# Substitutions at the interface of an antibody Fv with a DUF982 protein

A tyrosine on a helix, flanked by leucines and acidic residues, was the most distinctive feature of the binding site on the target, a DUF982 domain-containing protein from Phyllobacterium. All structures and binding effects described here were computed rather than measured.

Target sequence: MDDLKFPNVPILGPRSGEHRLINSVNAALAFMLEHWLGETGPKRQIALDALESAIAGNVSAEDARTAFLYAADEAGILEPLDNRRAPA

Starting Fv sequence: VH: QVQLVQSGAEVKKPGASVKVSCKASGYTFTSGFIHWVRQAPGQGLEWMGYISGHNGNTNYHQNFKDRVTMTRDTSISTAYMELSRLRSDDTAVYYCARPQFTSELPFVFDPWGQGTTVTVSS VL: DIVMSQSPSSLSASVGDRVTITCKSSQSVYFSFFKRNDLAWYQQKPGKSPKLLIYWASTLQSGVPDRFSGSGSGTDFTLTISSLQPEDFATYYCQQDRSSYTFGQGTKLEIK

Predicted complex (target, then binder):
């Protein structure tokens, strides 16, 4: 199954000063499973489930991205605004 | 139409446990979440946590994490909230609620179950 | 957790009155990525579950009368009922969903 693309999400990486642009459902899911260093709140599990549901075809990539953005912000790893940050 | 129907009222003694059920209909239960919110008499609303219908993973508010257990049975589209070591200040109406989750809507609760009154008295 | 404080805790009003209820959060609920405030208002009548009125601080939920309006940004929010009707006597709660989920203590609106 093809990877579902979405607009860039700028994330602080697992190392100090590291930055990543996450632009797909599979990339977001891999990041959450392997590199999630932020505070874990209720929106992390919502985002994991939304990303998995998007792979299964039950949730849009846009909704999964929205869930990922809220989780990243809750964890304090969503980077400040730039021109690439637009509503899905 | 999405509906959440909860089990009936319960009366318990301090130290007992209570298990409240929430039966969901009108959507694919395994693709959504069930949140639990309680309301003590004359008080506001207090978020307790959620369970994923998909995989059964839970997230509990720190105030409840040592006493609450949330489970689900996907075969009957039902979520459960069990609160142990009950105290008189656990007397409340317990609601289940479903978050709206789309890019067009925030994470608000709609619909809510009808509520389950739990009374803890000696 | 983000603390939500409502005022007043209760008020009495007559049918036809204009009513305002305020809600203040301990941290901003503005999400700059979406340019939205993650704040909702609920109405709860005695013996009933809460009913969603407003989300994103100012957007009316479908089926809610336009006498209800919301305003504010960041940390300070207001629910307004422009001409109070008999069915509006209830308790009103604000709720943030920016980080976790927390509710205000409620504002009870009573008939005078």
């Amino acid at each position: 199954m093809d990877d579902l693309k979405f607009p860039n999400v700028p994330i602080l990486g697992p190392r100090s000063g590291e930055h990543r642009l996450i632009n797909s459902v599979n990339a977001a899911l891999a990041f959450m499973l392997e590199h999630w260093l932020g505070e874990t709140g209720p929106k992390r599990q919502i985002a994991l489930d939304a990303l998995e549901s998007a792979i299964a075809g039950n949730v849009s990539a846009e909704d999964a991205r929205t869930a990922f953005l809220y989780a990243a912000d809750e964890a304090g790893i969503l980077e400040p605004l730039d021109n690439r940050r637009a509503p899905a | 139409q999405v509906q959440l129907v909860q089990s009936g009222a319960e009366v318990k003694k301090p130290g007992a446990s209570v298990k409240v059920s929430c039966k969901a209909s009108g959507y694919t239960f395994t693709s959504g979440f069930i949140h639990w919110v309680r309301q003590a008499p004359g008080q506001g609303l207090e978020w307790m946590g959620y369970i994923s219908g998909h995989n059964g993973n839970t997230n509990y508010h720190q105030n409840f994490k040592d006493r609450v257990t949330m489970t689900r049975d996907t075969s009957i589209s039902t979520a459960y909230m069990e609160l142990s070591r009950l105290r008189s200040d656990d007397t409340a109406v317990y609601y289940c609620a479903r978050p709206q989750f789309t890019s067009e809507l925030p994470f608000v609760f709609d619909p809510w179950g009808q509520g389950t009154t739990v009374t803890v008295s000696s | 957790d983000i603390v939500m404080s409502q005022s007043p805790s209760s008020l009495s009003a007559s049918v036809g009155d204009r009513v305002t209820i305020t809600c203040k959060s301990s941290q901003s609920v503005y999400f700059s990525f979406f340019k939205r405030n993650d704040l909702a208002w609920y109405q709860q009548k005695p013996g009933k579950s809460p009913k969603l009125l407003i989300y994103w601080a100012s957007t009316l939920q479908s089926g809610v009368p336009d006498r209800f309006s919301g305003s504010g940004s960041g940390t300070d929010f207001t629910l307004t009922i422009s001409s109070l009707q008999p069915e509006d006597f209830a308790t009103y709660y604000c709720q943030q969903d920016r980080s976790s989920y927390t509710f205000g203590q409620g504002t009870k609106l009573e008939i005078k």

Binder residues are marked HC (heavy chain) or LC (light chain) and numbered sequentially along each chain; unmarked residues belong to the target. In the starting model, the tyrosine, Tyr70, met CDR-H3 and the aromatic residues of CDR-L1. CDR-H1 and CDR-H2 covered a second helical stretch bearing Pro42, Ile46 and Asp49. Each round was compared with the parent, the best design up to that point.

## 1. HC F33Y + LC R98Y

With HC F33Y + LC R98Y installed, the Fv was predicted to be a far inferior binder. In the parent, HC Phe33 lay against Ile46 and Asp49, and LC Arg98 formed a salt bridge with Asp73. The variant could not be placed reliably on the target, so its contacts offered no explanation. The parent was kept.

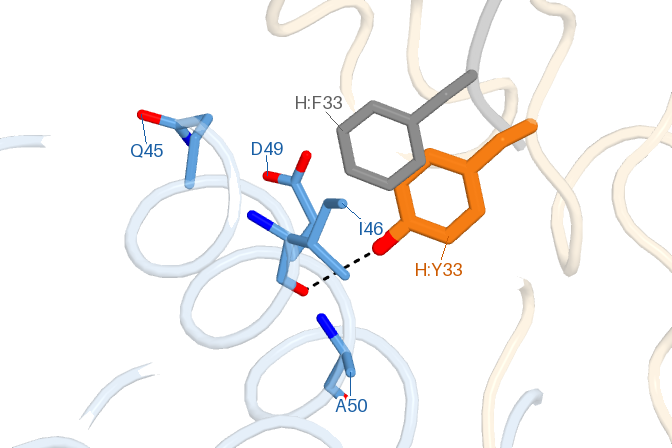
HC F33Y beside Gln45, Ile46, Asp49 and Ala50, with the old side chain gray, the new one orange and target residues blue. Only one of the repeated predictions is pictured each time, with dashes for its possible hydrogen bonds; a bond that most other predictions lack is treated as absent in the text.

## 2. HC F33Y

HC F33Y alone gave a predicted affinity gain and became the parent. The new CDR-H1 tyrosine preserved the packing against Ile46 and Asp49 and added a hydrogen bond to Asp49, whose carboxylate suits a hydroxyl donor. This implicated LC R98Y in the previous loss, probably through removal of the positive charge facing Asp73.

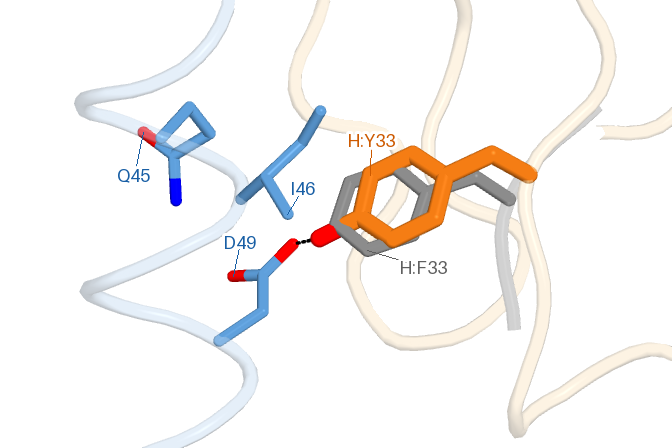
HC F33Y with Gln45, Ile46 and Asp49.

## 3. HC T102L + LC R98K

For predicted binding, HC T102L + LC R98K was beneficial, and both substitutions were carried forward. In CDR-L3, LC Lys98 maintained the salt bridge with Asp73 and added a backbone hydrogen bond to Lys43. Neither residue at HC 102, in CDR-H3, touched the target consistently. The visible change was thus on the light chain, although neither substitution was isolated here.

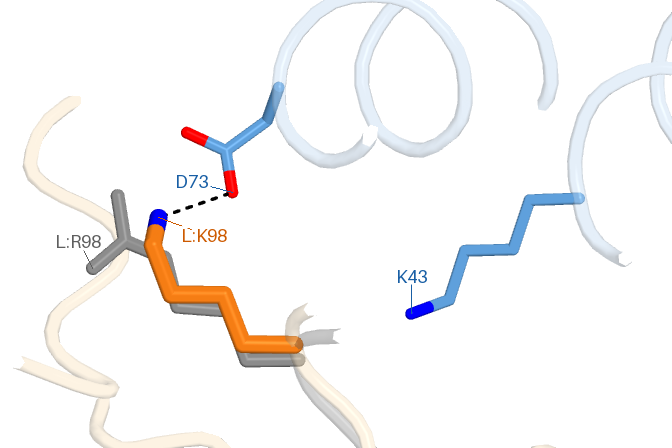
LC R98K with Lys43 and Asp73.

## 4. HC Y33I

Binding was modelled for HC Y33I, which hurt it severely and was discarded. Isoleucine still reached Ile46 and Asp49 but could not hydrogen-bond to the latter. New contacts elsewhere, including a hydrogen bond from HC His54 to Glu52, did not compensate. Hydrophobic bulk apparently could not replace a flat ring carrying a hydroxyl.

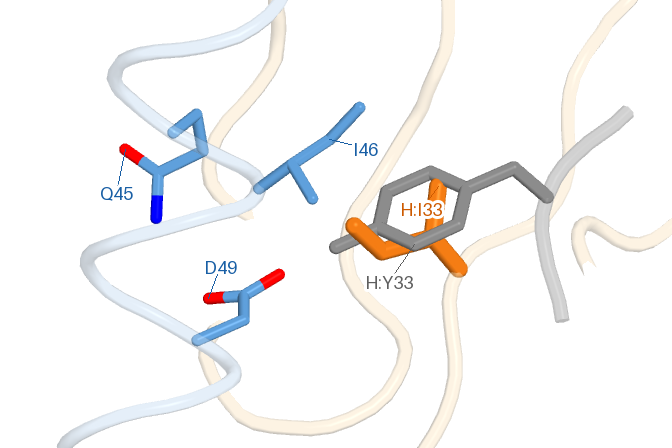
HC Y33I with Gln45, Ile46 and Asp49.

## 5. HC Y33Q + HC L105S

With HC Y33Q + HC L105S installed, the Fv was expected to bind far more weakly, and the parent stood. HC Gln33 kept the Ile46 contact and the hydrogen bond to Asp49 but no longer packed against Asp49. In CDR-H3, HC Ser105 lost the contacts that leucine had made with Ala67 and Tyr70. Reduced packing at either position could have been responsible.

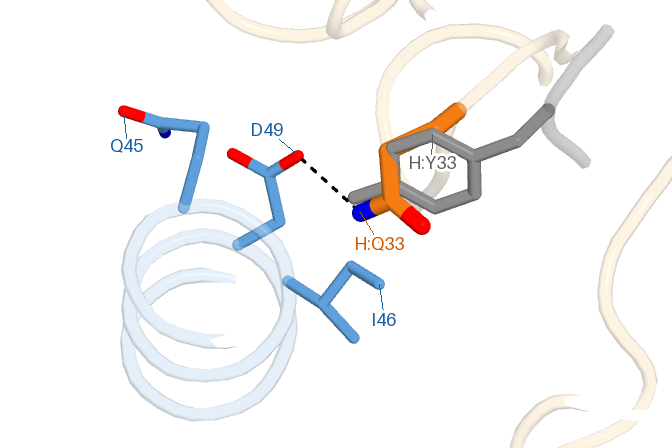
HC Y33Q with Gln45, Ile46 and Asp49.

## 6. LC D38E + LC S99G

LC D38E + LC S99G left predicted affinity about level and was not adopted. LC Asp38 had sat near the similarly charged Asp73, whereas the longer glutamate touched and hydrogen-bonded to Tyr70. Glycine at LC 99 gave up marginal contacts with Lys43 and Glu74, and neighbouring LC Ser100 lost its hold on Pro42 and Glu74. The gains and losses may have cancelled.

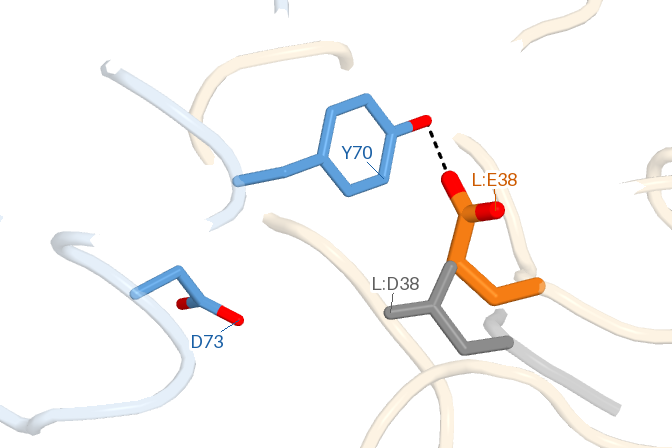
LC D38E with Tyr70 and Asp73.

## 7. HC S52N + LC Y101W

For computed binding, HC S52N + LC Y101W was beneficial, and the variant became the parent. In CDR-H2, HC Ser52 had only grazed Asp49; asparagine hydrogen-bonded to it, as HC Asn57 now did too. In CDR-L3, LC Trp101 extended the tyrosine's contact with Pro42 to include Lys43. Amide donors around a carboxylate and a broader ring over proline were both plausible contributors, but their effects were not separated.

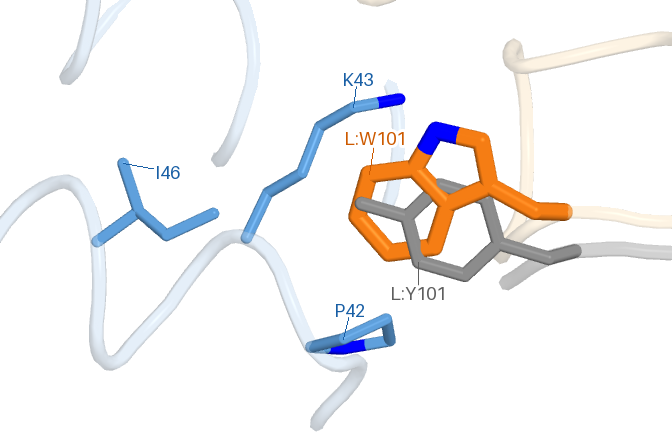
LC Y101W with Pro42, Lys43 and Ile46.

## 8. HC S103H + LC D38K

Binding was modelled for HC S103H + LC D38K, which neither helped nor hurt appreciably. HC Ser103 had touched and hydrogen-bonded to Asp63, whereas histidine bonded through its backbone to Asp63 and Thr66. LC Lys38 removed the negative charge near Asp73 and rested against Tyr70. These seemingly favorable contacts did not explain the lack of a gain, and the parent was retained.

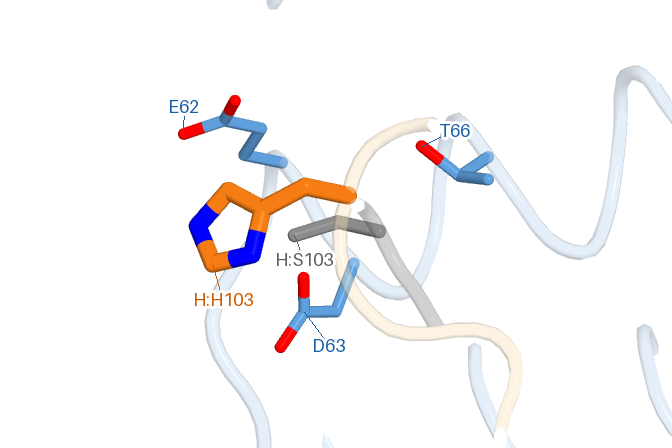
HC S103H with Glu62, Asp63 and Thr66.

## 9. HC L102T + LC K35G

With HC L102T + LC K35G installed, the Fv was predicted to be a roughly equivalent binder, so the parent stayed. The restored threonine lay against Asp63, where leucine had only brushed Asp63 and Thr66. Neither residue at LC 35 engaged the target steadily. Both positions appeared peripheral to the interface.

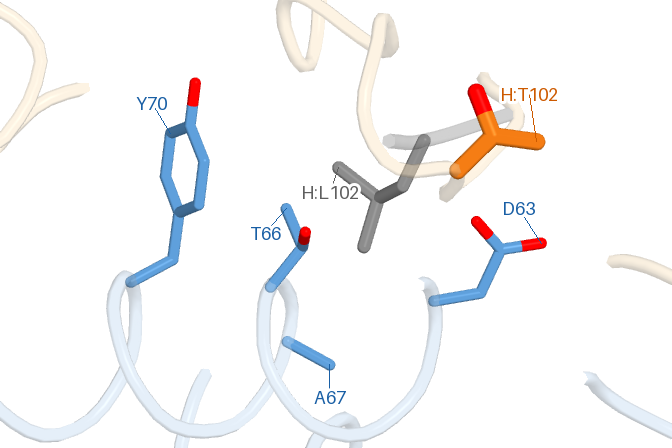
HC L102T with Asp63, Thr66, Ala67 and Tyr70.

## 10. HC Y50F

HC Y50F gave approximate parity in predicted affinity and was not carried forward. Removing the hydroxyl from this CDR-H2 residue eliminated a hydrogen bond to the Pro42 backbone, but the ring remained against Pro42 and Ile46 and also met Gln45. Either the ring mattered more than the hydroxyl, or new packing elsewhere, around Thr66 and Tyr70, offset the loss.

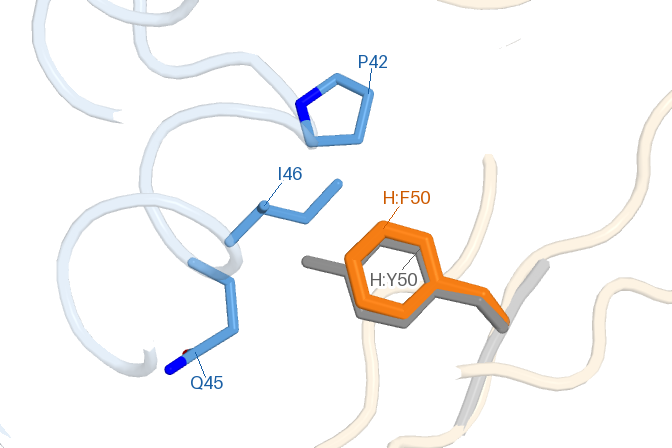
HC Y50F with Pro42, Gln45 and Ile46.

## 11. LC F34W + LC R36F

For predicted binding, LC F34W + LC R36F was strongly detrimental, and the pair was dropped. LC Trp34 kept phenylalanine's contacts with Leu69 and Tyr70, added Thr66, and reached the target's C-terminal stretch from Arg84 to Pro87, hydrogen-bonding to the Arg85 backbone. LC Phe36 exchanged arginine's hydrogen bond to Tyr70 for packing against Tyr70, Ala86 and Pro87. The lost bond or the cost of ordering a possibly flexible tail may have outweighed the larger footprint.

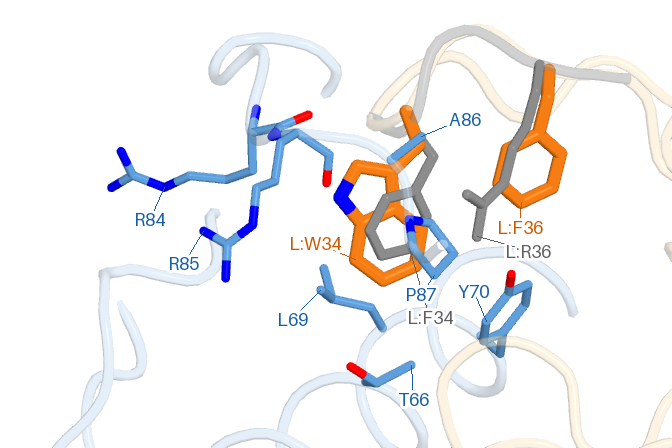
LC F34W + LC R36F with Thr66, Leu69, Tyr70 and Arg84 to Pro87.

## 12. LC K98R

Binding was computed for the reversion LC K98R, which made little difference, and lysine was kept. Both residues formed the salt bridge with Asp73, suggesting that positive charge mattered more than its shape. This time arginine was the one with a backbone hydrogen bond to Lys43, so that bond was not specific to lysine. With round 9, this left the gain in round 3 without a clear single source.

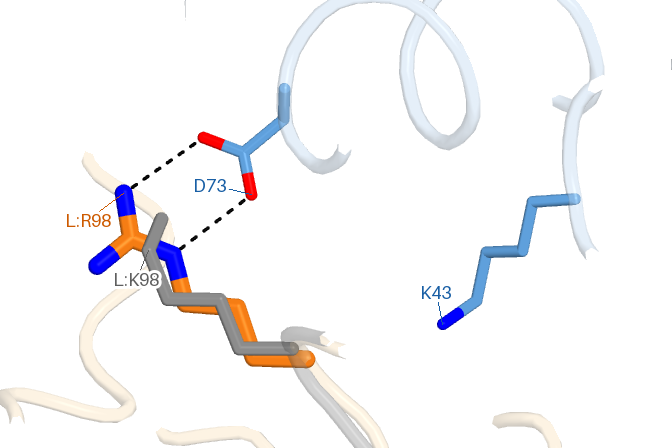
LC K98R with Lys43 and Asp73.

## 13. LC F31K + LC R36K

With LC F31K + LC R36K installed, the Fv was modelled as an inferior binder and was set aside. LC Lys31 still touched Tyr70 and Asp73 but lost phenylalanine's contacts with Leu69 and Leu78, nonpolar partners poorly suited to a charged residue. LC Lys36 preserved arginine's charge but not its hydrogen bond to Tyr70. That bond had also disappeared in round 11, though never through a single substitution.

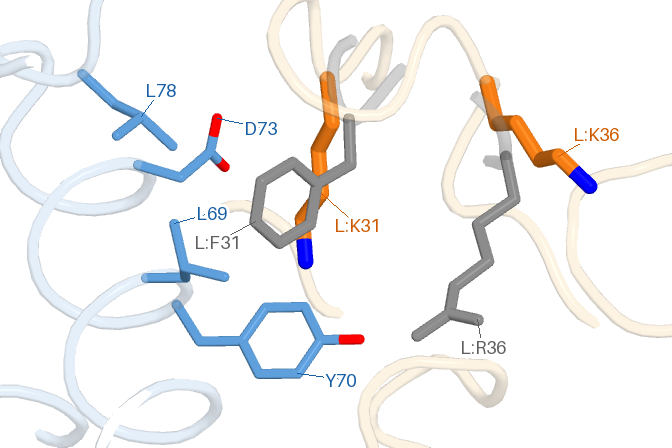
LC F31K + LC R36K with Leu69, Tyr70, Asp73 and Leu78.

## 14. HC Y33R + LC F33L

HC Y33R + LC F33L produced a large predicted affinity loss, leaving the parent in place. Despite its complementary charge, HC Arg33 lost tyrosine's interactions with Asp49 and touched only Ile46. LC Phe33 had spanned Arg65, Leu69, Leu78 and Leu81, whereas the smaller leucine reached only Leu69. Each substitution removed a well-seated ring, and either could have driven the loss.

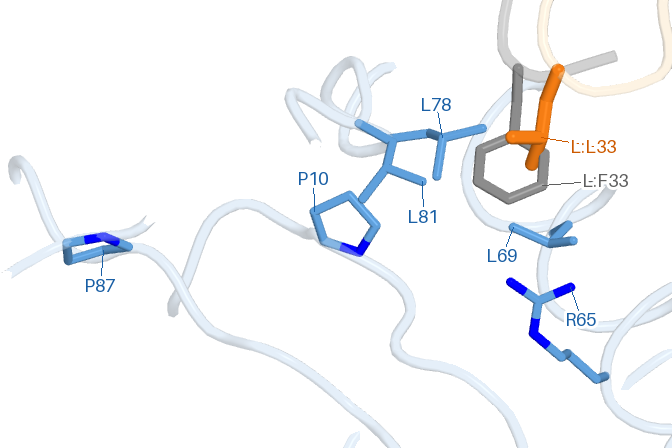
LC F33L with Pro10, Arg65, Leu69, Leu78, Leu81 and Pro87.

## 15. HC L102V + HC S103R

For predicted binding, HC L102V + HC S103R was about neutral, and neither substitution was adopted. Valine lost leucine's faint contacts with Asp63 and Thr66. HC Arg103 gave up serine's hydrogen bond to Asp63 and merely skimmed Glu62, Asp63 and Thr66, forming no salt bridge. As in rounds 8 and 9, this part of CDR-H3 appeared tolerant of change.

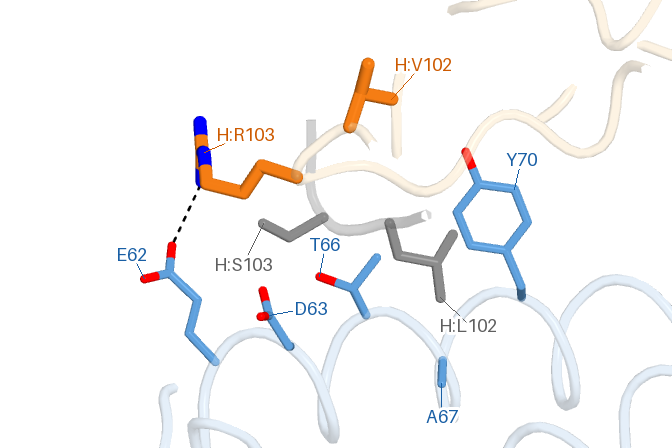
HC L102V + HC S103R with Glu62, Asp63, Thr66, Ala67 and Tyr70.

## The resulting design and the target's preferences

The best design was the round 7 variant, carrying HC F33Y + HC S52N + HC T102L + LC R98K + LC Y101W. It was predicted to bind far better than the starting Fv, with moderate confidence in the modelled interface.

Final Fv sequence: VH: QVQLVQSGAEVKKPGASVKVSCKASGYTFTSGYIHWVRQAPGQGLEWMGYINGHNGNTNYHQNFKDRVTMTRDTSISTAYMELSRLRSDDTAVYYCARPQFLSELPFVFDPWGQGTTVTVSS VL: DIVMSQSPSSLSASVGDRVTITCKSSQSVYFSFFKRNDLAWYQQKPGKSPKLLIYWASTLQSGVPDRFSGSGSGTDFTLTISSLQPEDFATYYCQQDKSSWTFGQGTKLEIK

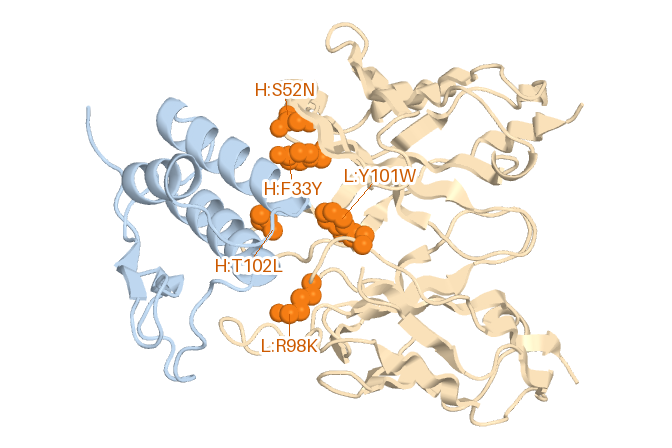
The final complex, with the target pale blue, the binder pale orange and side chains that differ from the start as orange spheres.

At Ile46 and Asp49, the predictions favored tyrosine at HC 33, which combined ring packing with a hydrogen bond and was the only gain traced to a single substitution. They also favored, as a pair, asparagine at HC 52 facing Asp49 and tryptophan at LC 101 over Pro42 and Lys43. Either tyrosine or phenylalanine served at HC 50.

Around Tyr70, they favored lysine or arginine at LC 98 opposite Asp73. Paired substitutions supported, less directly, keeping phenylalanines at LC 31, 33 and 34 over the patch around Leu69, arginine at LC 36 and leucine at HC 105.

The changes to avoid were those that removed these rings, enlarged the aromatic cluster in CDR-L1 or took away the charge facing Asp73. Variants that placed new positive charges near acidic target residues brought no predicted benefit.